# Side-chain substitutions in a minibinder against a Crp/Fnr family regulator

Target, a Crp/Fnr family transcriptional regulator from Actinomycetes: MSAELRLAIASAPMFDGLDSKHVDFLATQSRAIFLPAGQVLFRKGTPSTGFYMVRDGLVQLSVSNSEGVVKVVEIIRPGGAFGHAVMFVHEPYPVDATALVDAHLVFVPAAAVDRVLDEEPAMARIMLASMARRLQSKIQDIAMLSLQSATQRIVAYILGAVGAGTYSVGGGAGALENDAGPDAPSASIELPALKQVLASRLGMTPETFSRAMRALTDKGLIQADGAVVQIPDVAALDAYAQSVSIL

Starting binder, 70 residues: MSEDLRRILFFGRVEILVQKYIIADLDLIDAEDPAAQDAIVDALEEEILRAGEELERMLEDIRHPGRRVH

Predicted structure:
Amino acid sequence: MSAELRLAIASAPMFDGLDSKHVDFLATQSRAIFLPAGQVLFRKGTPSTGFYMVRDGLVQLSVSNSEGVVKVVEIIRPGGAFGHAVMFVHEPYPVDATALVDAHLVFVPAAAVDRVLDEEPAMARIMLASMARRLQSKIQDIAMLSLQSATQRIVAYILGAVGAGTYSVGGGAGALENDAGPDAPSASIELPALKQVLASRLGMTPETFSRAMRALTDKGLIQADGAVVQIPDVAALDAYAQSVSIL
Amino acid sequence: MSEDLRRILFFGRVEILVQKYIIADLDLIDAEDPAAQDAIVDALEEEILRAGEELERMLEDIRHPGRRVH
Repeated sequence: MSAELRLAIASAPMFDGLDSKHVDFLATQSRAIFLPAGQVLFRKGTPSTGFYMVRDGLVQLSVSNSEGVVKVVEIIRPGGAFGHAVMFVHEPYPVDATALVDAHLVFVPAAAVDRVLDEEPAMARIMLASMARRLQSKIQDIAMLSLQSATQRIVAYILGAVGAGTYSVGGGAGALENDAGPDAPSASIELPALKQVLASRLGMTPETFSRAMRALTDKGLIQADGAVVQIPDVAALDAYAQSVSIL
Repeated sequence: MSEDLRRILFFGRVEILVQKYIIADLDLIDAEDPAAQDAIVDALEEEILRAGEELERMLEDIRHPGRRVH
């Protein structure tokens, strides 16, 4: 009953440090929900009137395409919460929520949260910290995937330039004979003077291009000096390209 | 409105933006024009990365101005 609801609310990171009277109030306004495996909690487009916490079990957040293929957006484990961001902006749920296994949830009404925020504005800062950490993690994952794709495209361009003989060997003007370029143990190429032009050709922002070039430099695969890119070990760069090109 | 409440609304909008990105990336399989769909996904990604920079600034502010004791 309310003792279990009170414990769930008191232990939630987003309510960390909340005065016990507000914990008690939220507990009285909240509801325990049992969701059998495979059952839908809500569908995309359902109005959001509160948020959920998972006490036990697993909840899958997903979307489906026009062919009915289900794509998993996130799996929420015990101690996790979902739906609180869209609750504040008064948007419908953007995903379906389904129990992967039997799940015990707590539903916290938006009106109860609003009441606590009116009476204890410091709660807003606690909730901000919790929401920001979760969002930061998701954005970092997106940024990492973007960086991996960007480095693949940059490496392909560099290796193409080495093979085409558009680089300088030994610091001289361009590779005069193509036979020397592909087999050289090291190489040097010249990029277009404007990195934003090259970034645009490769389908990325200048900021993403700069981050990817730095990542390749940190791996020791290239050394950039202005428009000149040194490749200390062409075979290593080629091996790297082969290891990431299976897609 | 309070500054912290405005920040909560910003985080809500960023969460929606991230979900739009995930949905758009998943819909690439259904795209009639894959290049146009790629452009939409790339634009959302860029917008998310910019929002991430603002989020980082806000998170730093939350960590430090929380020095007031209740």

The site ran along a target helix that presented L128, M131, A132, L135, I139 and I142, with polar Q136, K138 and S146 among them. Beside it lay a nonpolar patch of A85, V86, F88 and V89, and strands carrying V63, N65, K71 and V73. Helix 1 of the starting binder reached all three regions, while helix 2 mostly followed the target helix.

All structures and outcomes here were computed, and none was measured. Each variant was compared with the template, meaning the best design up to that point.

## 1. I23→Y

I23→Y was predicted to impair binding. In the starting design, I23 on binder helix 1 rested against target V63, on a strand. The tyrosine variant could not be placed reliably, so its contacts were unknown, but a large ring may have been a poor fit where a compact aliphatic side chain had met a valine. The template kept I23.

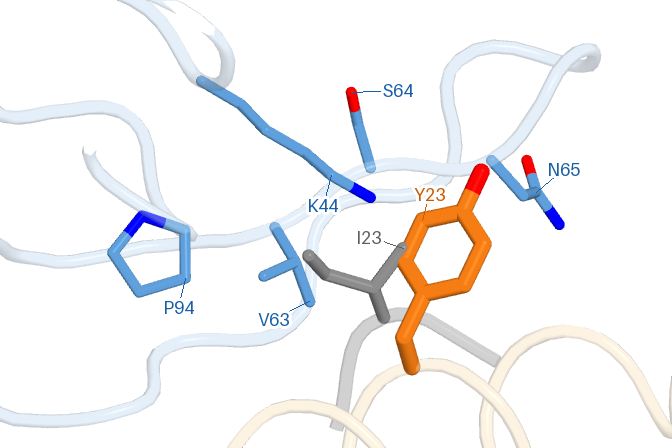
I23→Y near target K44, V63, S64, N65 and P94, with the old side chain gray, the new one orange and target residues blue. The close-ups each come from a single predicted structure, whose polar contacts are dashed; only those that persist from model to model count as bonds in the text.

## 2. L26→A

With L26→A, predicted binding was about the same. The helix 1 leucine had leaned on target K71; alanine still touched that residue and also made a backbone hydrogen bond to it. The longer side chain seemed dispensable, but trimming it brought no advantage, and L26 stayed.

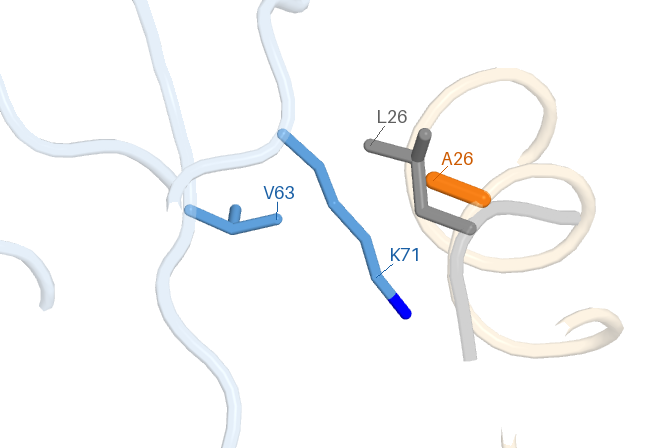
L26→A shown with target V63 and K71.

## 3. E45→D

E45→D gave a poorer predicted binder. On helix 2, E45 had lain against target S146 and hydrogen-bonded to it. Aspartate carries the same charge on a chain one methylene shorter, so it may have fallen short of the serine, although the variant's placement was too uncertain to check. Glutamate was retained.

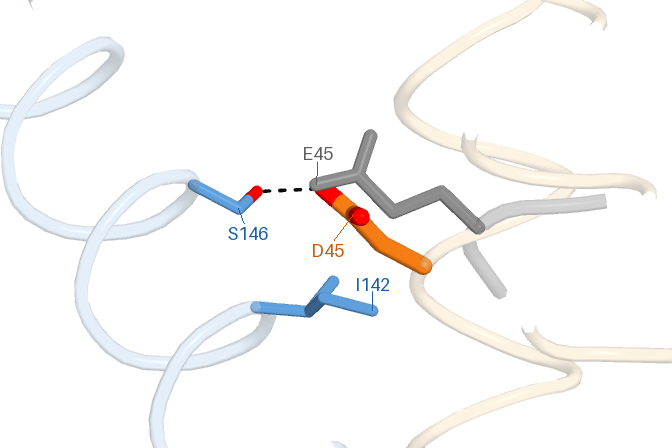
E45→D beside target I142 and S146.

## 4. R13→F

R13→F was expected to hurt greatly and was not kept. The helix 1 arginine had only grazed target V89, and no dependable arrangement emerged with phenylalanine. So marginal a contact did not explain so large a loss.

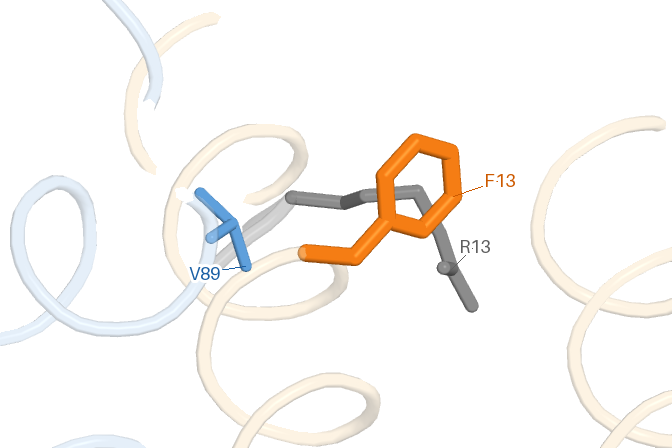
R13→F next to target V89.

## 5. L55→Q

L55→Q was predicted to destabilize the complex severely. From helix 2, L55 had nestled against target A132, L135 and Q136, in the middle of the target helix. The variant had no trustworthy binding geometry. A likely reason was that an amide pays to shed water when it enters a largely nonpolar interface, whereas leucine benefits from burial. L55 remained.

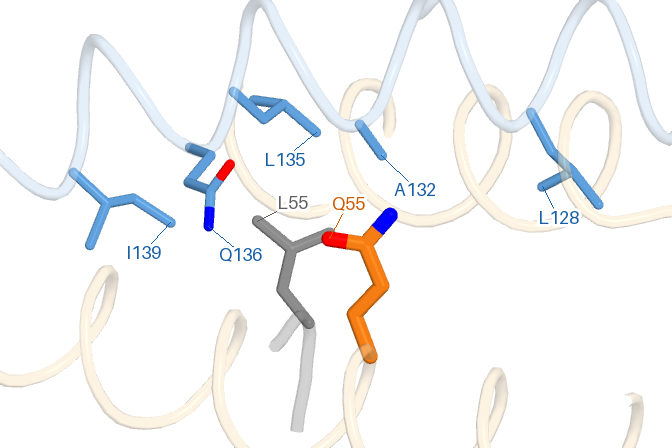
L55→Q, with the variant laid onto the earlier design's pose, among target L128, A132, L135, Q136 and I139.

## 6. Y21→Q

Predicted binding was far weaker with Y21→Q, so the template was unchanged. Y21 on helix 1 had covered target I142, while the glutamine variant could not be positioned with confidence. The ring offered isoleucine a broad nonpolar face, which a flexible, polar side chain probably could not replace.

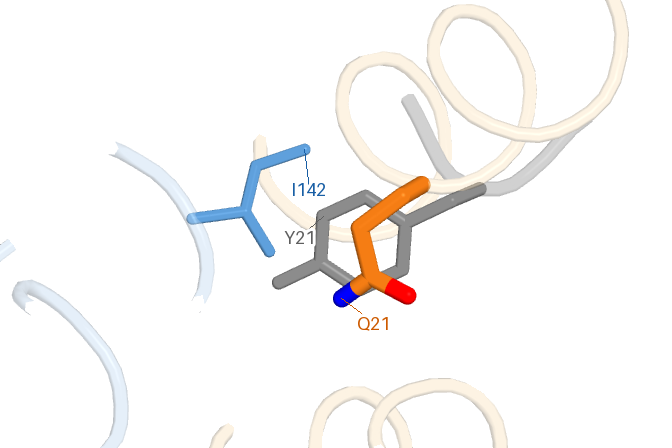
Y21→Q alongside target I142.

## 7. D30→S

D30→S was expected neither to help nor to hurt. On helix 1, D30 had contacted target N65 and hydrogen-bonded to both N65 and the S66 backbone, but it also sat near the like charge of target E67. Serine gave up those interactions and merely brushed target K71. Lost bonds and relieved repulsion may have cancelled, or neither mattered much. D30 stayed.

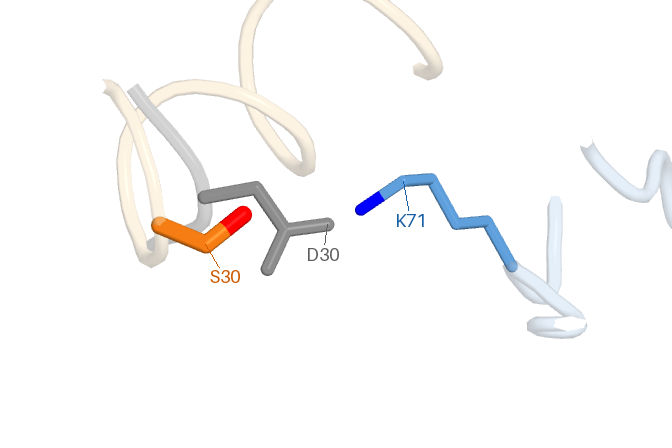
D30→S near target K71, with the old binder laid onto the new pose.

## 8. F11→R

F11→R was predicted to impair binding and was dropped. The helix 1 phenylalanine had spread across target L128, M131, A132 and L135. No reliable contacts could be assigned to arginine, but bringing a charged group onto this nonpolar stretch was a plausible cause of the loss.

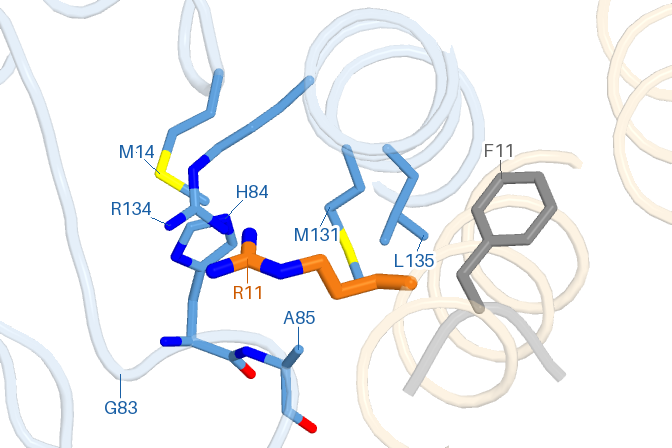
F11→R, with the variant laid onto the earlier design's pose, among target M14, G83, H84, A85, M131, R134 and L135.

## 9. R13→I

R13→I made a much poorer predicted binder. Arginine's glancing contact with target V89 gave way to an unresolved binding mode. Isoleucine is β-branched and less comfortable in a helix, but branching could not account for the similar result with phenylalanine. Both had replaced a charge with a nonpolar group, and the template kept R13.

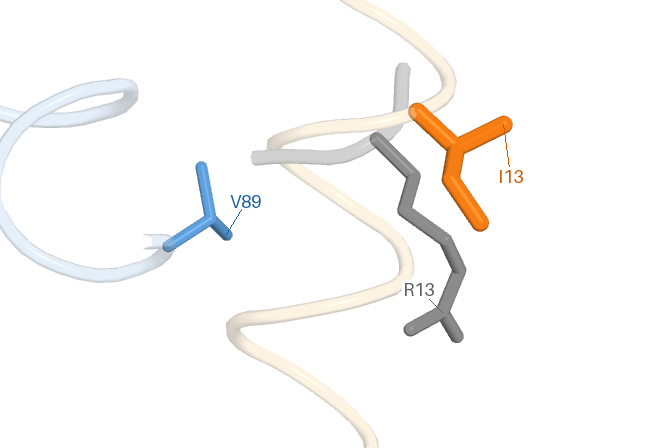
R13→I shown with target V89.

## 10. R13→L

With R13→L, predicted binding was again far weaker, and the binder could not be placed with any certainty. Leucine favors helices, yet it fared like the other nonpolar replacements. This suggested that arginine's charge or polarity mattered, since its faint touch on target V89 explained little. R13 was retained.

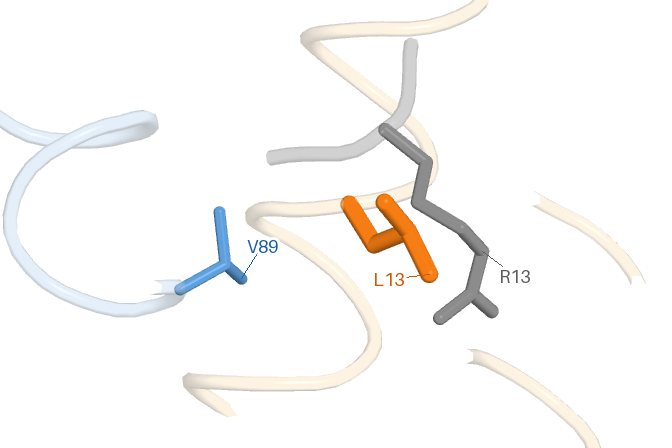
R13→L beside target V89.

## 11. Y21→M

Y21→M was expected to hurt. It removed the ring that had rested on target I142, and where methionine would sit remained uncertain. The loss was smaller than with glutamine, consistent with a nonpolar chain partly standing in for the aromatic surface. The starting design remained the template.

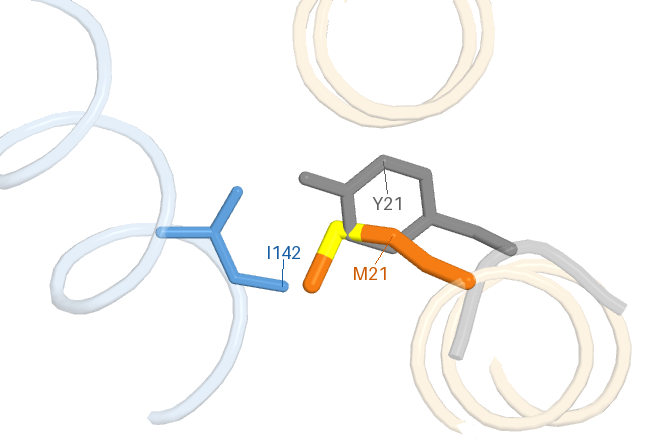
Y21→M next to target I142.

## 12. G12→A

G12→A was predicted to improve binding greatly, and this variant became the template. The helix 1 glycine had only skimmed target A85, V89 and M131, whereas alanine's methyl group settled against A85. Elsewhere, binder E15 gained a hydrogen bond to target H84 and binder L26 reached target V73, while binder L55 lost contact with target Q136.

Alanine probably filled a small gap at the interface and also steadied the helix, since glycine's flexibility makes helix formation costly. The two effects could not be separated.

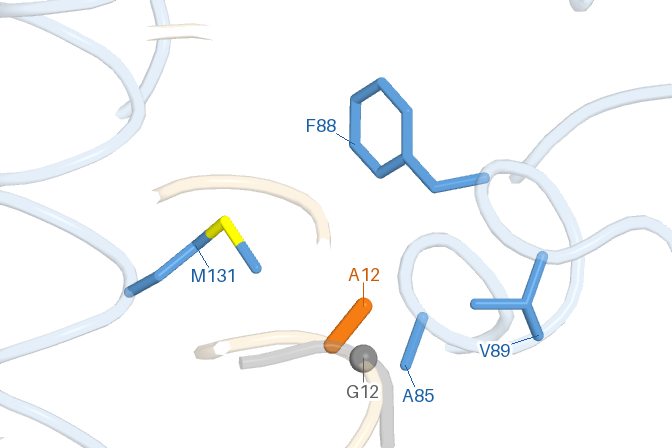
G12→A among target A85, F88, V89 and M131.

## 13. E46→R

E46→R left predicted binding essentially unchanged. On helix 2, E46 had touched target T205, in a loop. Arginine made no lasting contact with the target, while binder L55 regained target Q136. Tolerating both a charge reversal and a lost contact suggested that position 46 contributed little. The substitution was not carried forward.

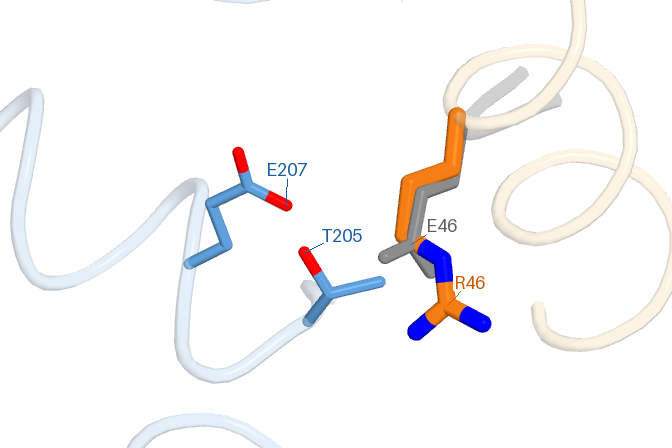
E46→R near target T205 and E207.

## 14. F11→A

F11→A was neither a better nor a poorer predicted binder than the A12 template. Of the ring's contacts with target L128, M131, A132 and L135, alanine kept only M131. Binder I62 gained target A129, but binder D4 left target L128 and binder E56 lost its hydrogen bond to target Q136. The ring was apparently less important in this template than its footprint implied. The template did not change.

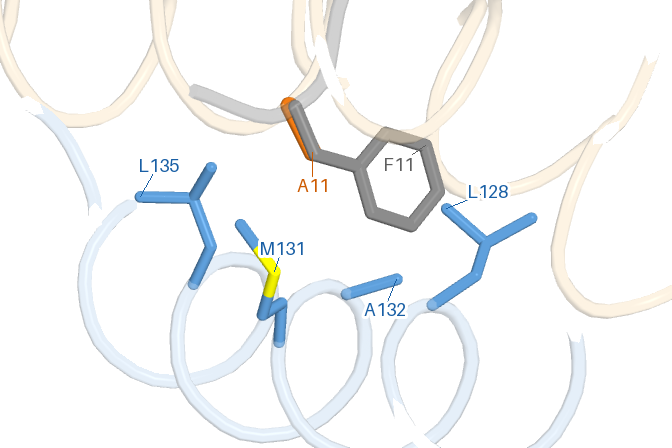
F11→A facing target L128, M131, A132 and L135.

## 15. I22→T

I22→T was predicted to destabilize the complex. Both side chains reached from helix 1 to target V73, but threonine is smaller and brings a hydroxyl to a nonpolar contact. Further along the helix, binder E15 lost its hydrogen bond to target H84 and its salt bridge to target R134, and binder I16 parted from target A85. A poorer fit at the strand may have shifted the helix. I22 stayed.

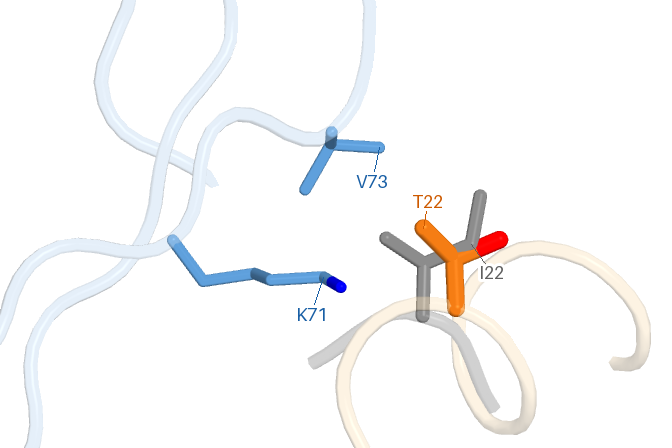
I22→T beside target K71 and V73.

## 16. F11→V

Predicted binding was stronger with F11→V, which joined A12 in the template. Valine held on to target L128, M131 and A132, though not L135. Binder I8 gained target M131, and binder L55 gained target A132 and Q136. Binder D4, E15 and V18 lost their respective interactions with target L128, H84 and K138.

Taken with alanine, and with arginine in the starting design, this suggested a preference for a modest nonpolar side chain. Valine may have covered more than alanine while letting its neighbors settle better than phenylalanine did.

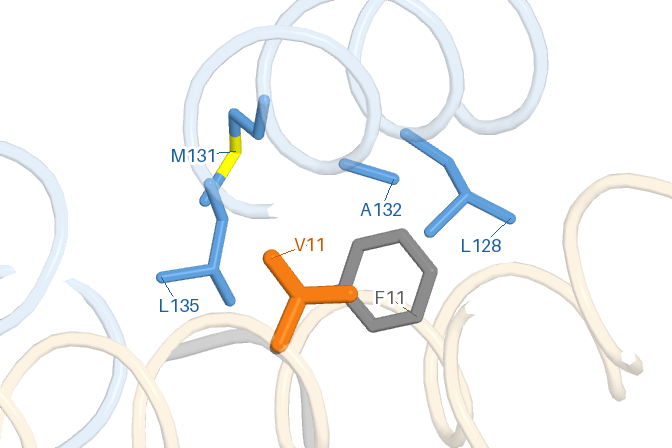
F11→V shown with target L128, M131, A132 and L135.

## 17. M58→I

M58→I was predicted to stabilize the complex and was kept. On helix 2, methionine had scarcely reached target L128, whereas isoleucine sat against it. Binder V11 gave up its own contact with that leucine, binder L5 gained target L117 and A124, and binder R13 closed onto target V89. The branched, less flexible side chain probably presented a better-shaped surface to L128, although the adjustments along helix 1 may also have contributed.

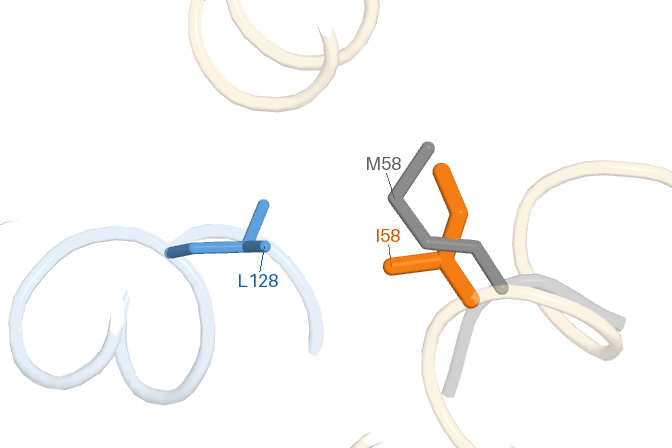
M58→I next to target L128.

## The final design and what this target wants

The best design carried G12→A + F11→V + M58→I and was a far better predicted binder than the start.

Final sequence: MSEDLRRILFVARVEILVQKYIIADLDLIDAEDPAAQDAIVDALEEEILRAGEELERILEDIRHPGRRVH

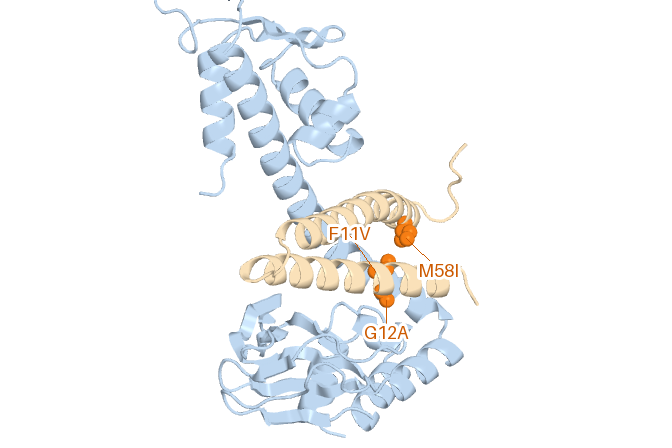
The whole final complex, with the target pale blue, the binder pale orange and the side chains changed by G12→A + F11→V + M58→I as orange spheres.

The predictions favored a continuous nonpolar face along the target helix from L128 to I142. In the confidently modelled final complex, this face included binder I8, V11, V14, V18 and Y21 on helix 1, and I48, L55, I58, L59 and I62 on helix 2. Among the residues compared, the preferences were valine at 11, tyrosine at 21, leucine at 55 and isoleucine at 58. Beside that face, the predictions strongly favored alanine over glycine at 12, against target A85, and preferred isoleucines at 22 and 23, against target V73 and V63.

The favored polar residues were glutamate at 45, long enough to reach target S146, and arginine at 13, whose salt bridge with target E91 in the final complex offered a possible reason for its value. Binder positions 26, 30 and 46 tolerated the substitutions tried. The predictions argued against polar or charged groups at 11, 22 and 55, loss of the ring at 21, a bulky ring at 23, a shorter acid at 45 and nonpolar replacements at 13.